Designing a minibinder against elongation factor P

The binder covers a patch of strands and loops on elongation factor P from Novosphingobium. The patch is rich in acidic side chains, with a tyrosine, two glycines and a neighbouring arginine and lysine among them. All structures and binding outcomes here are computed predictions, and none comes from an experiment.

Target sequence: MLTLALAASVPLTMPVAMRGDWDLPSHCKMPGEESDSRAVVRKGEVAFGETVFTPKRIVVAEQTNWTATGEFYDEGETSKGRLNLRLSKDSKTLAYTNSDNRIVRLTRCGKK

Starting binder, 68 residues: RRRRRINFGGKSYTYKQFLQLIALAIKELAKELFGVNDDDDDEDIDSLYRSLARKILMILNKIFKQQQ

Backbone model:
């Protein structure tokens, strides 16, 4: 029973399998600064160009489905919001809903 | 779309570029004050520097608004 109590304290981190650089396939070879669609998933934040999401409360923590509420930082201001990340079964496609409520599907970029 | 810019030291920066400078300054300060070795890349430490840089810029924005 102690392990169930500890499991209720979910860490504020992204699943390891979702971490990395994600973009449209045609944009993966360009520097991230030149791409307007690059998403960088780190251990504790997701960078969408100059907008950064930081989770504050985990809603769903599964290998391929992750949802959190937290803060979006942009140009020195924060706003509260929610982010859902979905990973394809082959781990090569990441999907999220952008601020226009449209699903964006990105491909894992390789190193270099 | 249209991104605001920050003028500093005669150069124009995006917010992202300026945050990178602040994070670098924090890293250099930590090295100078605490002898932190920067040969060990650590995402937890880098994440802390990025988070602190964002907080510093939020604070600076508040201070500049109060002084107008």
């Amino acid at each position: 029973m102690l392990t169930l109590a500890l499991a209720a304290s979910v860490p504020l981190t992204m699943p390891v399998a979702m971490r990395g650089d994600w973009d449209l396939p045609s944009h993966c070879k360009m520097p991230g600064e030149e791409s307007d669609s690059r998403a960088v998933v780190r251990k504790g934040e997701v960078a969408f160009g100059e907008t950064v999401f930081t989770p504050k409360r985990i809603v769903v923590a599964e290998q391929t489905n992750w949802t959190a509420t937290g803060e979006f930082y942009d140009e020195g201001e924060t706003s509260k919001g929610r982010l859902n990340l979905r990973l394809s079964k082959d781990s090569k496609t990441l999907a999220y809903t952008n601020s226009d409520n449209r699903i964006v599907r990105l491909t894992r970029c390789g190193k270099k | 779309r249209r991104r605001r810019r920050i003028n500093f030291g005669g150069k124009s920066y995006t917010y992202k570029q300026f945050l990178q400078l602040i994070a670098l300054a924090i890293k250099e300060l930590a090295k100078e004050l605490f002898g932190v070795n920067d040969d060990d890349d650590d995402e937890d430490i880098d994440s802390l520097y990025r988070s602190l840089a964002r907080k510093i810029l939020m604070i600076l924005n508040k201070i500049f608004k109060q002084q107008q």

Each mutant is made from the best design so far, called the parent, and compared with it. Its replacements carry forward only if it becomes the new parent.

How should a mutant with R3->K, R4->K and L57->Y rank against the parent? Below it, by prediction. In the binder's opening loop, R3 forms salt bridges with target D74 and E75, and R4 makes a backbone hydrogen bond with E75. L57, in the second helix, only grazes target Y73. The mutant has no reliable bound model, so keeping the loop's positive charge is not enough to rescue this combination.

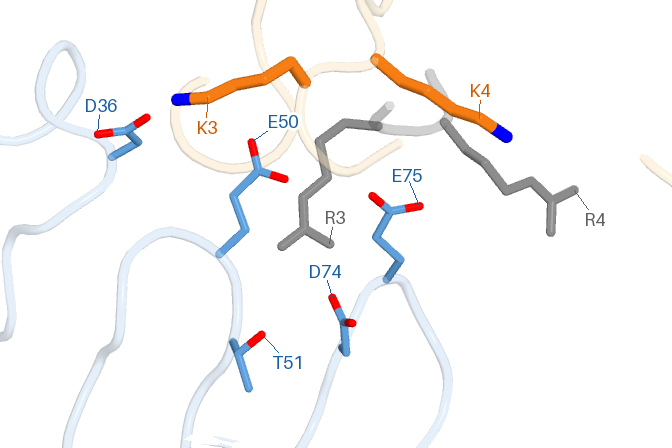
R3->K and R4->K near target E50, D74 and E75, with old side chains gray, new ones orange and target residues blue. Only one of the repeated predictions is pictured each time, with dashes for its possible hydrogen bonds; some don't hold up in repeat predictions, and the text doesn't count them.

Will R2->Y, T14->E and R50->Y let the binder engage the target more strongly? No, predicted binding is far weaker. R50, in the second helix, pairs with target E45, while R2 and T14 skim target E75 and E50 respectively. The new contacts are uncertain, but removing two positive charges and adding a negative one plausibly suits this acidic surface poorly.

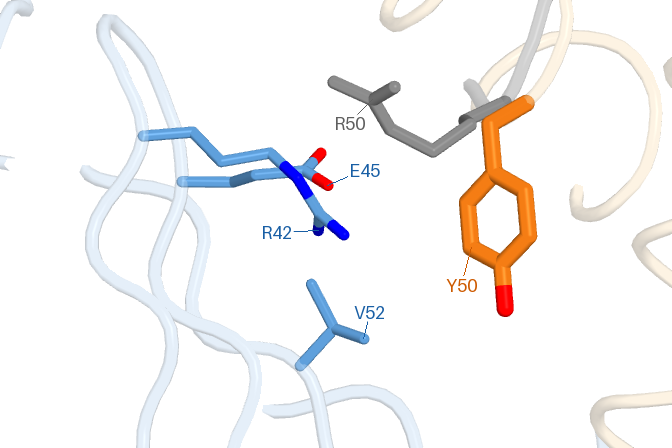
R50->Y overlaid on the parent's pose, with target R42, E45 and V52.

True or false: Y15->H, K16->T and R50->Q would favor binding. False; they are predicted to disfavor it. In the parent's first helix, Y15 rests against target E75 and K16 against target E50. The mutant cannot be placed reliably, though a neutral glutamine could not reproduce R50's salt bridge to target E45.

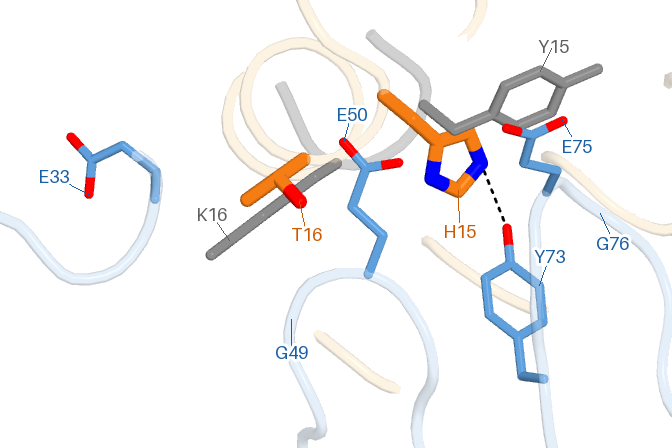
Y15->H and K16->T beside target E50, Y73 and E75.

Would Y15->N, D44->E and R50->Y be a step backward? Yes, modelled binding worsens sharply. D44, in the second helix, pairs with target K43, and glutamate keeps that charge. The other replacements remove the ring lying on target E75 and the charge facing target E45. These seem likelier causes, but no dependable structure confirms it.

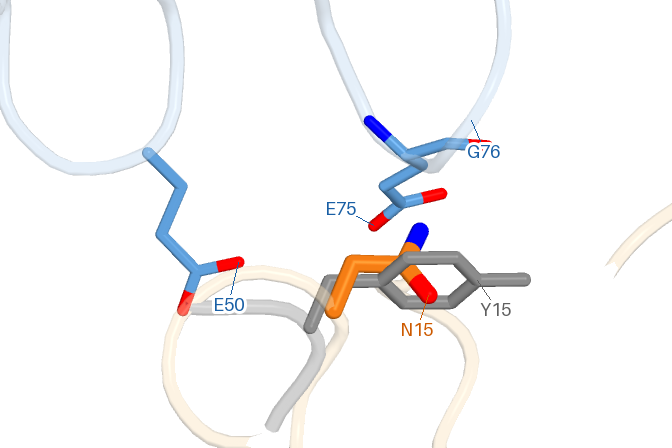
Y15->N overlaid on the parent's pose, with target E50, E75 and G76.

What is the predicted effect of Y15->N, D44->L and N61->H on binding? Strongly negative. Binder position 15 again loses its ring, and leucine cannot form D44's salt bridge with target K43. N61, late in the second helix, only brushes target E75 and G76 in the parent. Where the new side chains settle is unresolved.

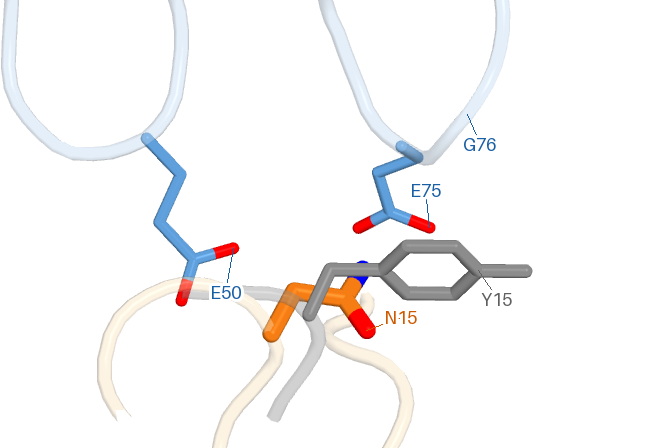
Y15->N with target E50, E75 and G76.

Where does the mutant with R2->N, Y15->N and R50->D land relative to the parent? Far below it in the predictions, with no clear bound arrangement. Besides giving up Y15's ring and R2's light touch on target E75, it puts an acid where R50 pairs with target E45. Attraction may well turn into repulsion there.

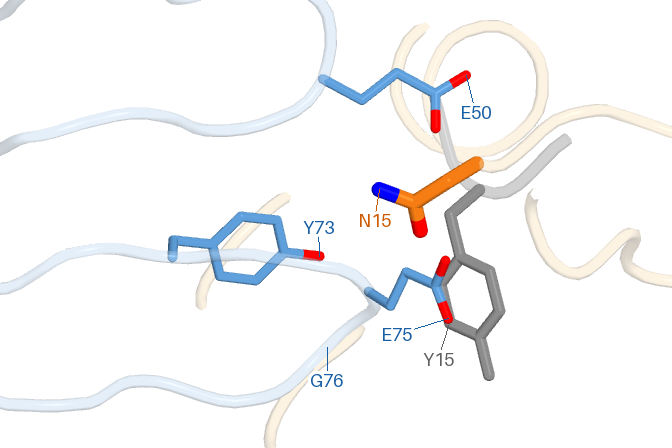
Y15->N with target E50, Y73, E75 and G76.

How should Y15->L, E43->I and R54->K rank against the parent? Far below it, as computed. E43 lies against target R42, while R54, in the second helix, pairs with target E45 and both leans on target Y73 and makes a backbone hydrogen bond with it. Lysine lacks arginine's broad, flat tip, and leucine lacks Y15's aromatic face. Either loss could matter, but the mutant's contacts cannot be read with confidence.

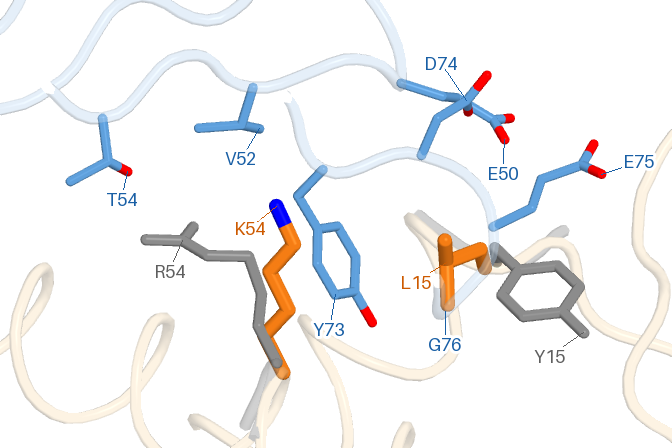
R54->K and Y15->L overlaid on the parent's pose, with target V52, Y73 and E75.

Will Y15->N, E43->Y and N61->H give a stronger hold on the target? No, a much weaker one is expected. The side chains lying on target E75 and R42 both change, and no trustworthy complex emerges. Every mutant carrying Y15->N has fallen far, which suggests the ring matters, although that replacement is never made alone.

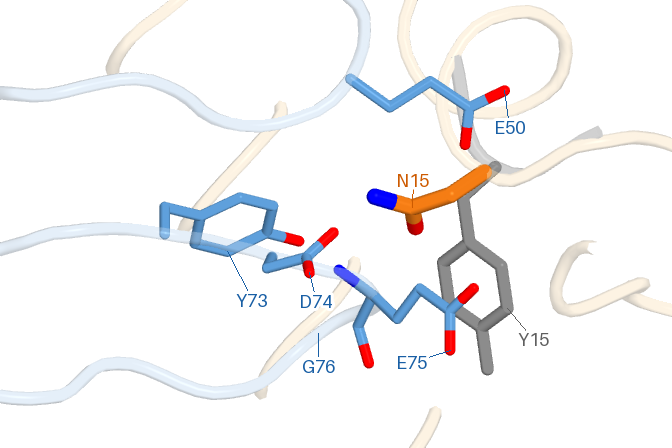
Y15->N overlaid on the parent's pose, with target Y73, D74, E75 and G76.

True or false: E28->K, M58->I and N61->H would favor binding. True, by prediction, and this mutant becomes the parent. H61 sits against target G76 and E77 and hydrogen bonds to E77, where asparagine made only glancing contact. I58 keeps methionine's contacts with target Y73 and G76 but not T78, and binder position 28 stays off the interface. Elsewhere, R4 gains a salt bridge to target E77, Y15 reaches target G76 and K16 gains a backbone hydrogen bond with target E50, while R54 loses its own with target Y73. H61 is a tempting explanation, but it also appears in two poor mutants with Y15->N, so any benefit seems to depend on the rest of the design.

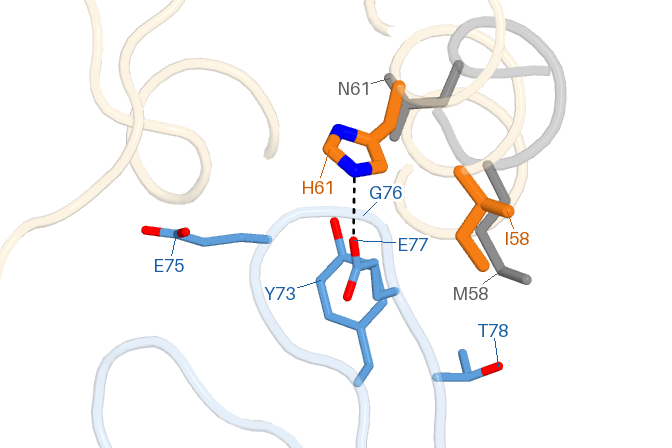
M58->I and N61->H against target Y73, G76, E77 and T78.

Would K16->A, D46->Q and S47->L be a step backward? No, they are a predicted step forward, and all three carry on into the new parent. In the second helix, S47 hardly reaches target E45, whereas the larger leucine covers target G44 and E45. A16 still touches target E50, without lysine's backbone hydrogen bond or its contact with target G49. Binder position 46 makes no lasting contact either way, and R3 gains a salt bridge to target E50. Leucine's added packing may contribute to the gain.

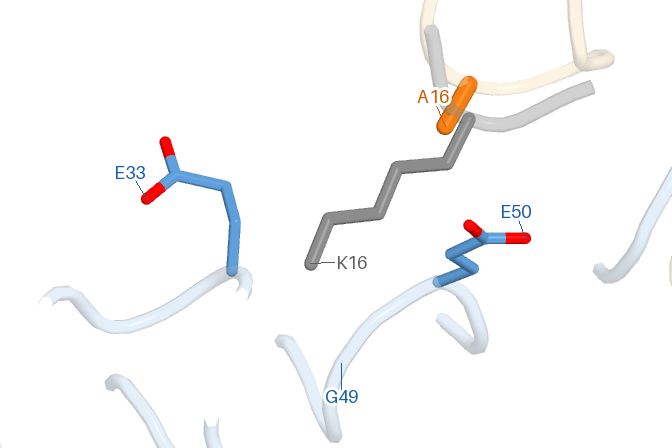
K16->A near target E33, G49 and E50.

What is the predicted effect of L19->G, I22->L and F64->M on binding? Positive, so this mutant takes over as parent. None of these helix positions holds a steady target contact in either parent or mutant. Yet R54 now reaches target V52, and K65 forms a salt bridge with target E77. The helices may settle differently, but direct contacts at the replaced positions do not explain the result.

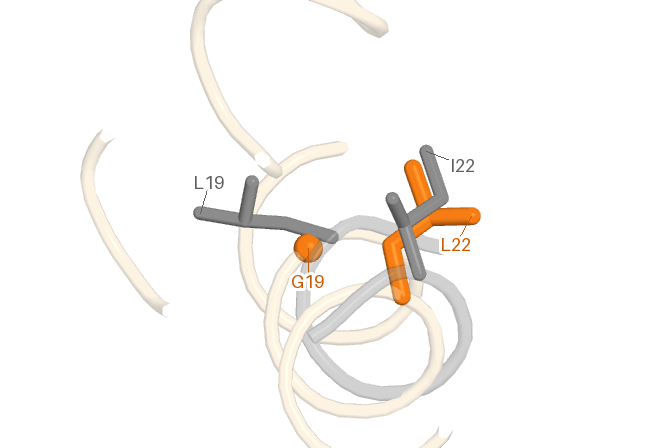
L19->G and I22->L, with no target residue close enough to draw.

Where does the mutant with E43->D, I45->V and L52->F land? Below the parent, as modelled. E43 spans target R42 and K43, while the shorter aspartate reaches only K43. Reach may therefore matter even with charge preserved. Binder positions 45 and 52 stay off the interface, though they could affect the fold.

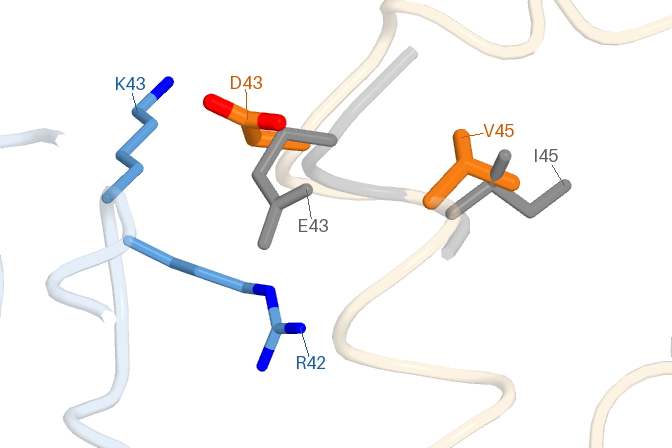
E43->D and I45->V with target R42 and K43.

How should T14->V, L47->P and R50->S rank against the parent? Far below it in predicted binding. Valine lacks the hydroxyl of T14, a strand residue that now hydrogen bonds to target E50, and serine cannot replace R50's salt bridge to target E45. Proline removes the leucine covering target G44 and E45 and may distort the helix. The mutant's placement is too uncertain to separate these effects.

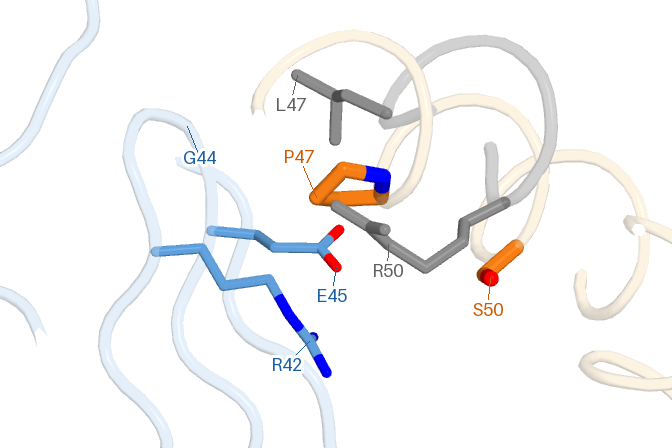
R50->S and L47->P overlaid on the parent's pose, with target R42, G44 and E45.

Will L47->A, R50->D and L57->V let the binder engage more strongly? No, less strongly, by prediction. A47 loses the packing on target G44 and E45, and D50 loses contact with target R42 and E45. V57, like leucine, only skims target Y73 and G76. E43 also leaves target R42 and K43, and R3 no longer lies on target E50, suggesting a wider loosening.

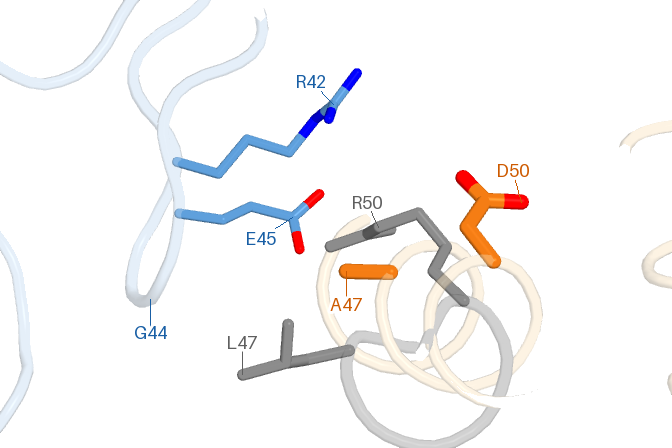
R50->D and L47->A near target R42, G44 and E45.

True or false: R3->K, R50->Q and R54->P would favor binding. False; computed binding is much poorer. Both arginines that pair with target E45 disappear, including the one resting on target V52 and Y73, and the side chain on target E50 changes too. No reliable complex results, but lost charge pairing and a proline within the helix are plausible causes.

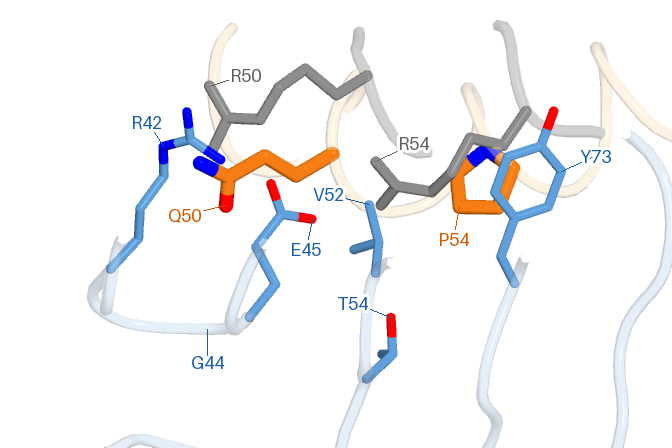
R54->P and R50->Q overlaid on the parent's pose, with target R42, E45, V52 and Y73.

Would D44->E, L47->E and K65->N be a step backward? Yes, predicted binding worsens. E44 keeps the salt bridge to target K43. E47 still covers target G44 and E45 and adds a hydrogen bond to the G44 backbone, but brings its negative charge close to E45. N65 loses the salt bridge to target E77, and E43 slips off target K43. The costs appear to outweigh the new bond.

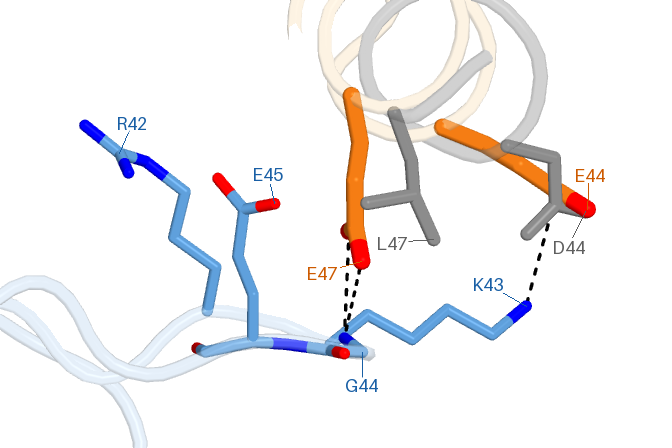
L47->E and D44->E beside target K43, G44 and E45.

What is the predicted effect of Y15->F, A16->Q and L47->N on binding? Strongly negative. F15 lies on target E75 and G76 as tyrosine does. Q16 touches target E50 without the backbone hydrogen bond that A16 makes in this parent, and N47 trades leucine's packing for a faint contact with target E45. These modest changes only partly explain so large a drop.

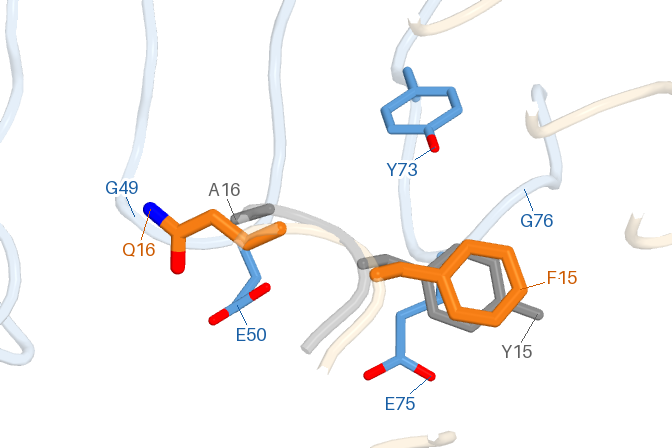
Y15->F and A16->Q near target E50, E75 and G76.

Where does the mutant with R3->I, E43->P and L47->V land? Far below the parent in the predictions. In the parent, R3 meets target E50, E43 meets target R42 and K43, and L47 meets target G44 and E45. The new contacts are unknown, but removing two complementary charges and shortening the leucine could weaken all these sites.

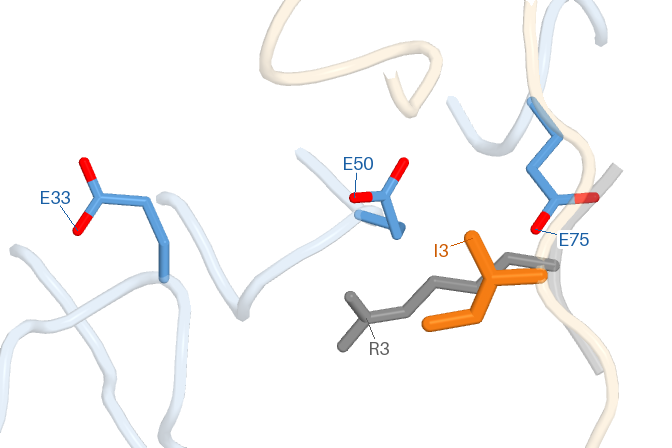
R3->I with target E33, E50 and E75.

The best design overall is the parent completed by L19->G, I22->L and F64->M, which also carries K16->A, E28->K, D46->Q, S47->L, M58->I and N61->H. It has a confidently modelled interface and is predicted to bind far better than the start.

Final sequence: RRRRRINFGGKSYTYAQFGQLLALAIKKLAKELFGVNDDDDDEDIQLLYRSLARKILIILHKIMKQQQ

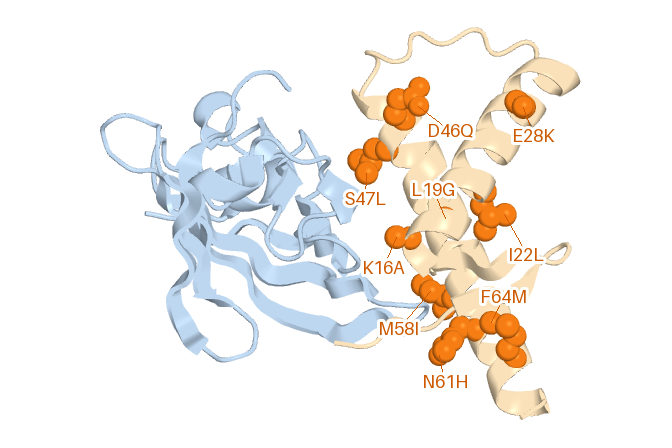
The whole final complex, with the target pale blue, the binder pale orange and side chains that differ from the start as orange spheres.

The predictions favor a binder that meets this target's acids with positive side chains: R1 at target E75, R3 at target E50, R4 and K65 at target E77, and R50 and R54 at target E45. The target's basic R42 and K43 suit the binder's acidic E43 and D44. Packing comes from an aromatic Y15 on target E75 and G76, a nonpolar L47 on target G44 and E45, and I58 on target Y73, G76 and, in the final model, T78. Hydrogen bonds link H61 to target E77, and T14 and the small A16 to target E50.

Because replacements always come in groups, the preference at any one position is an inference. With that caution, the predictions argue against replacing Y15 or the interface arginines, even with similar residues, against shortening L47 or making it polar, against placing acids beside target E45, and against proline in the second helix.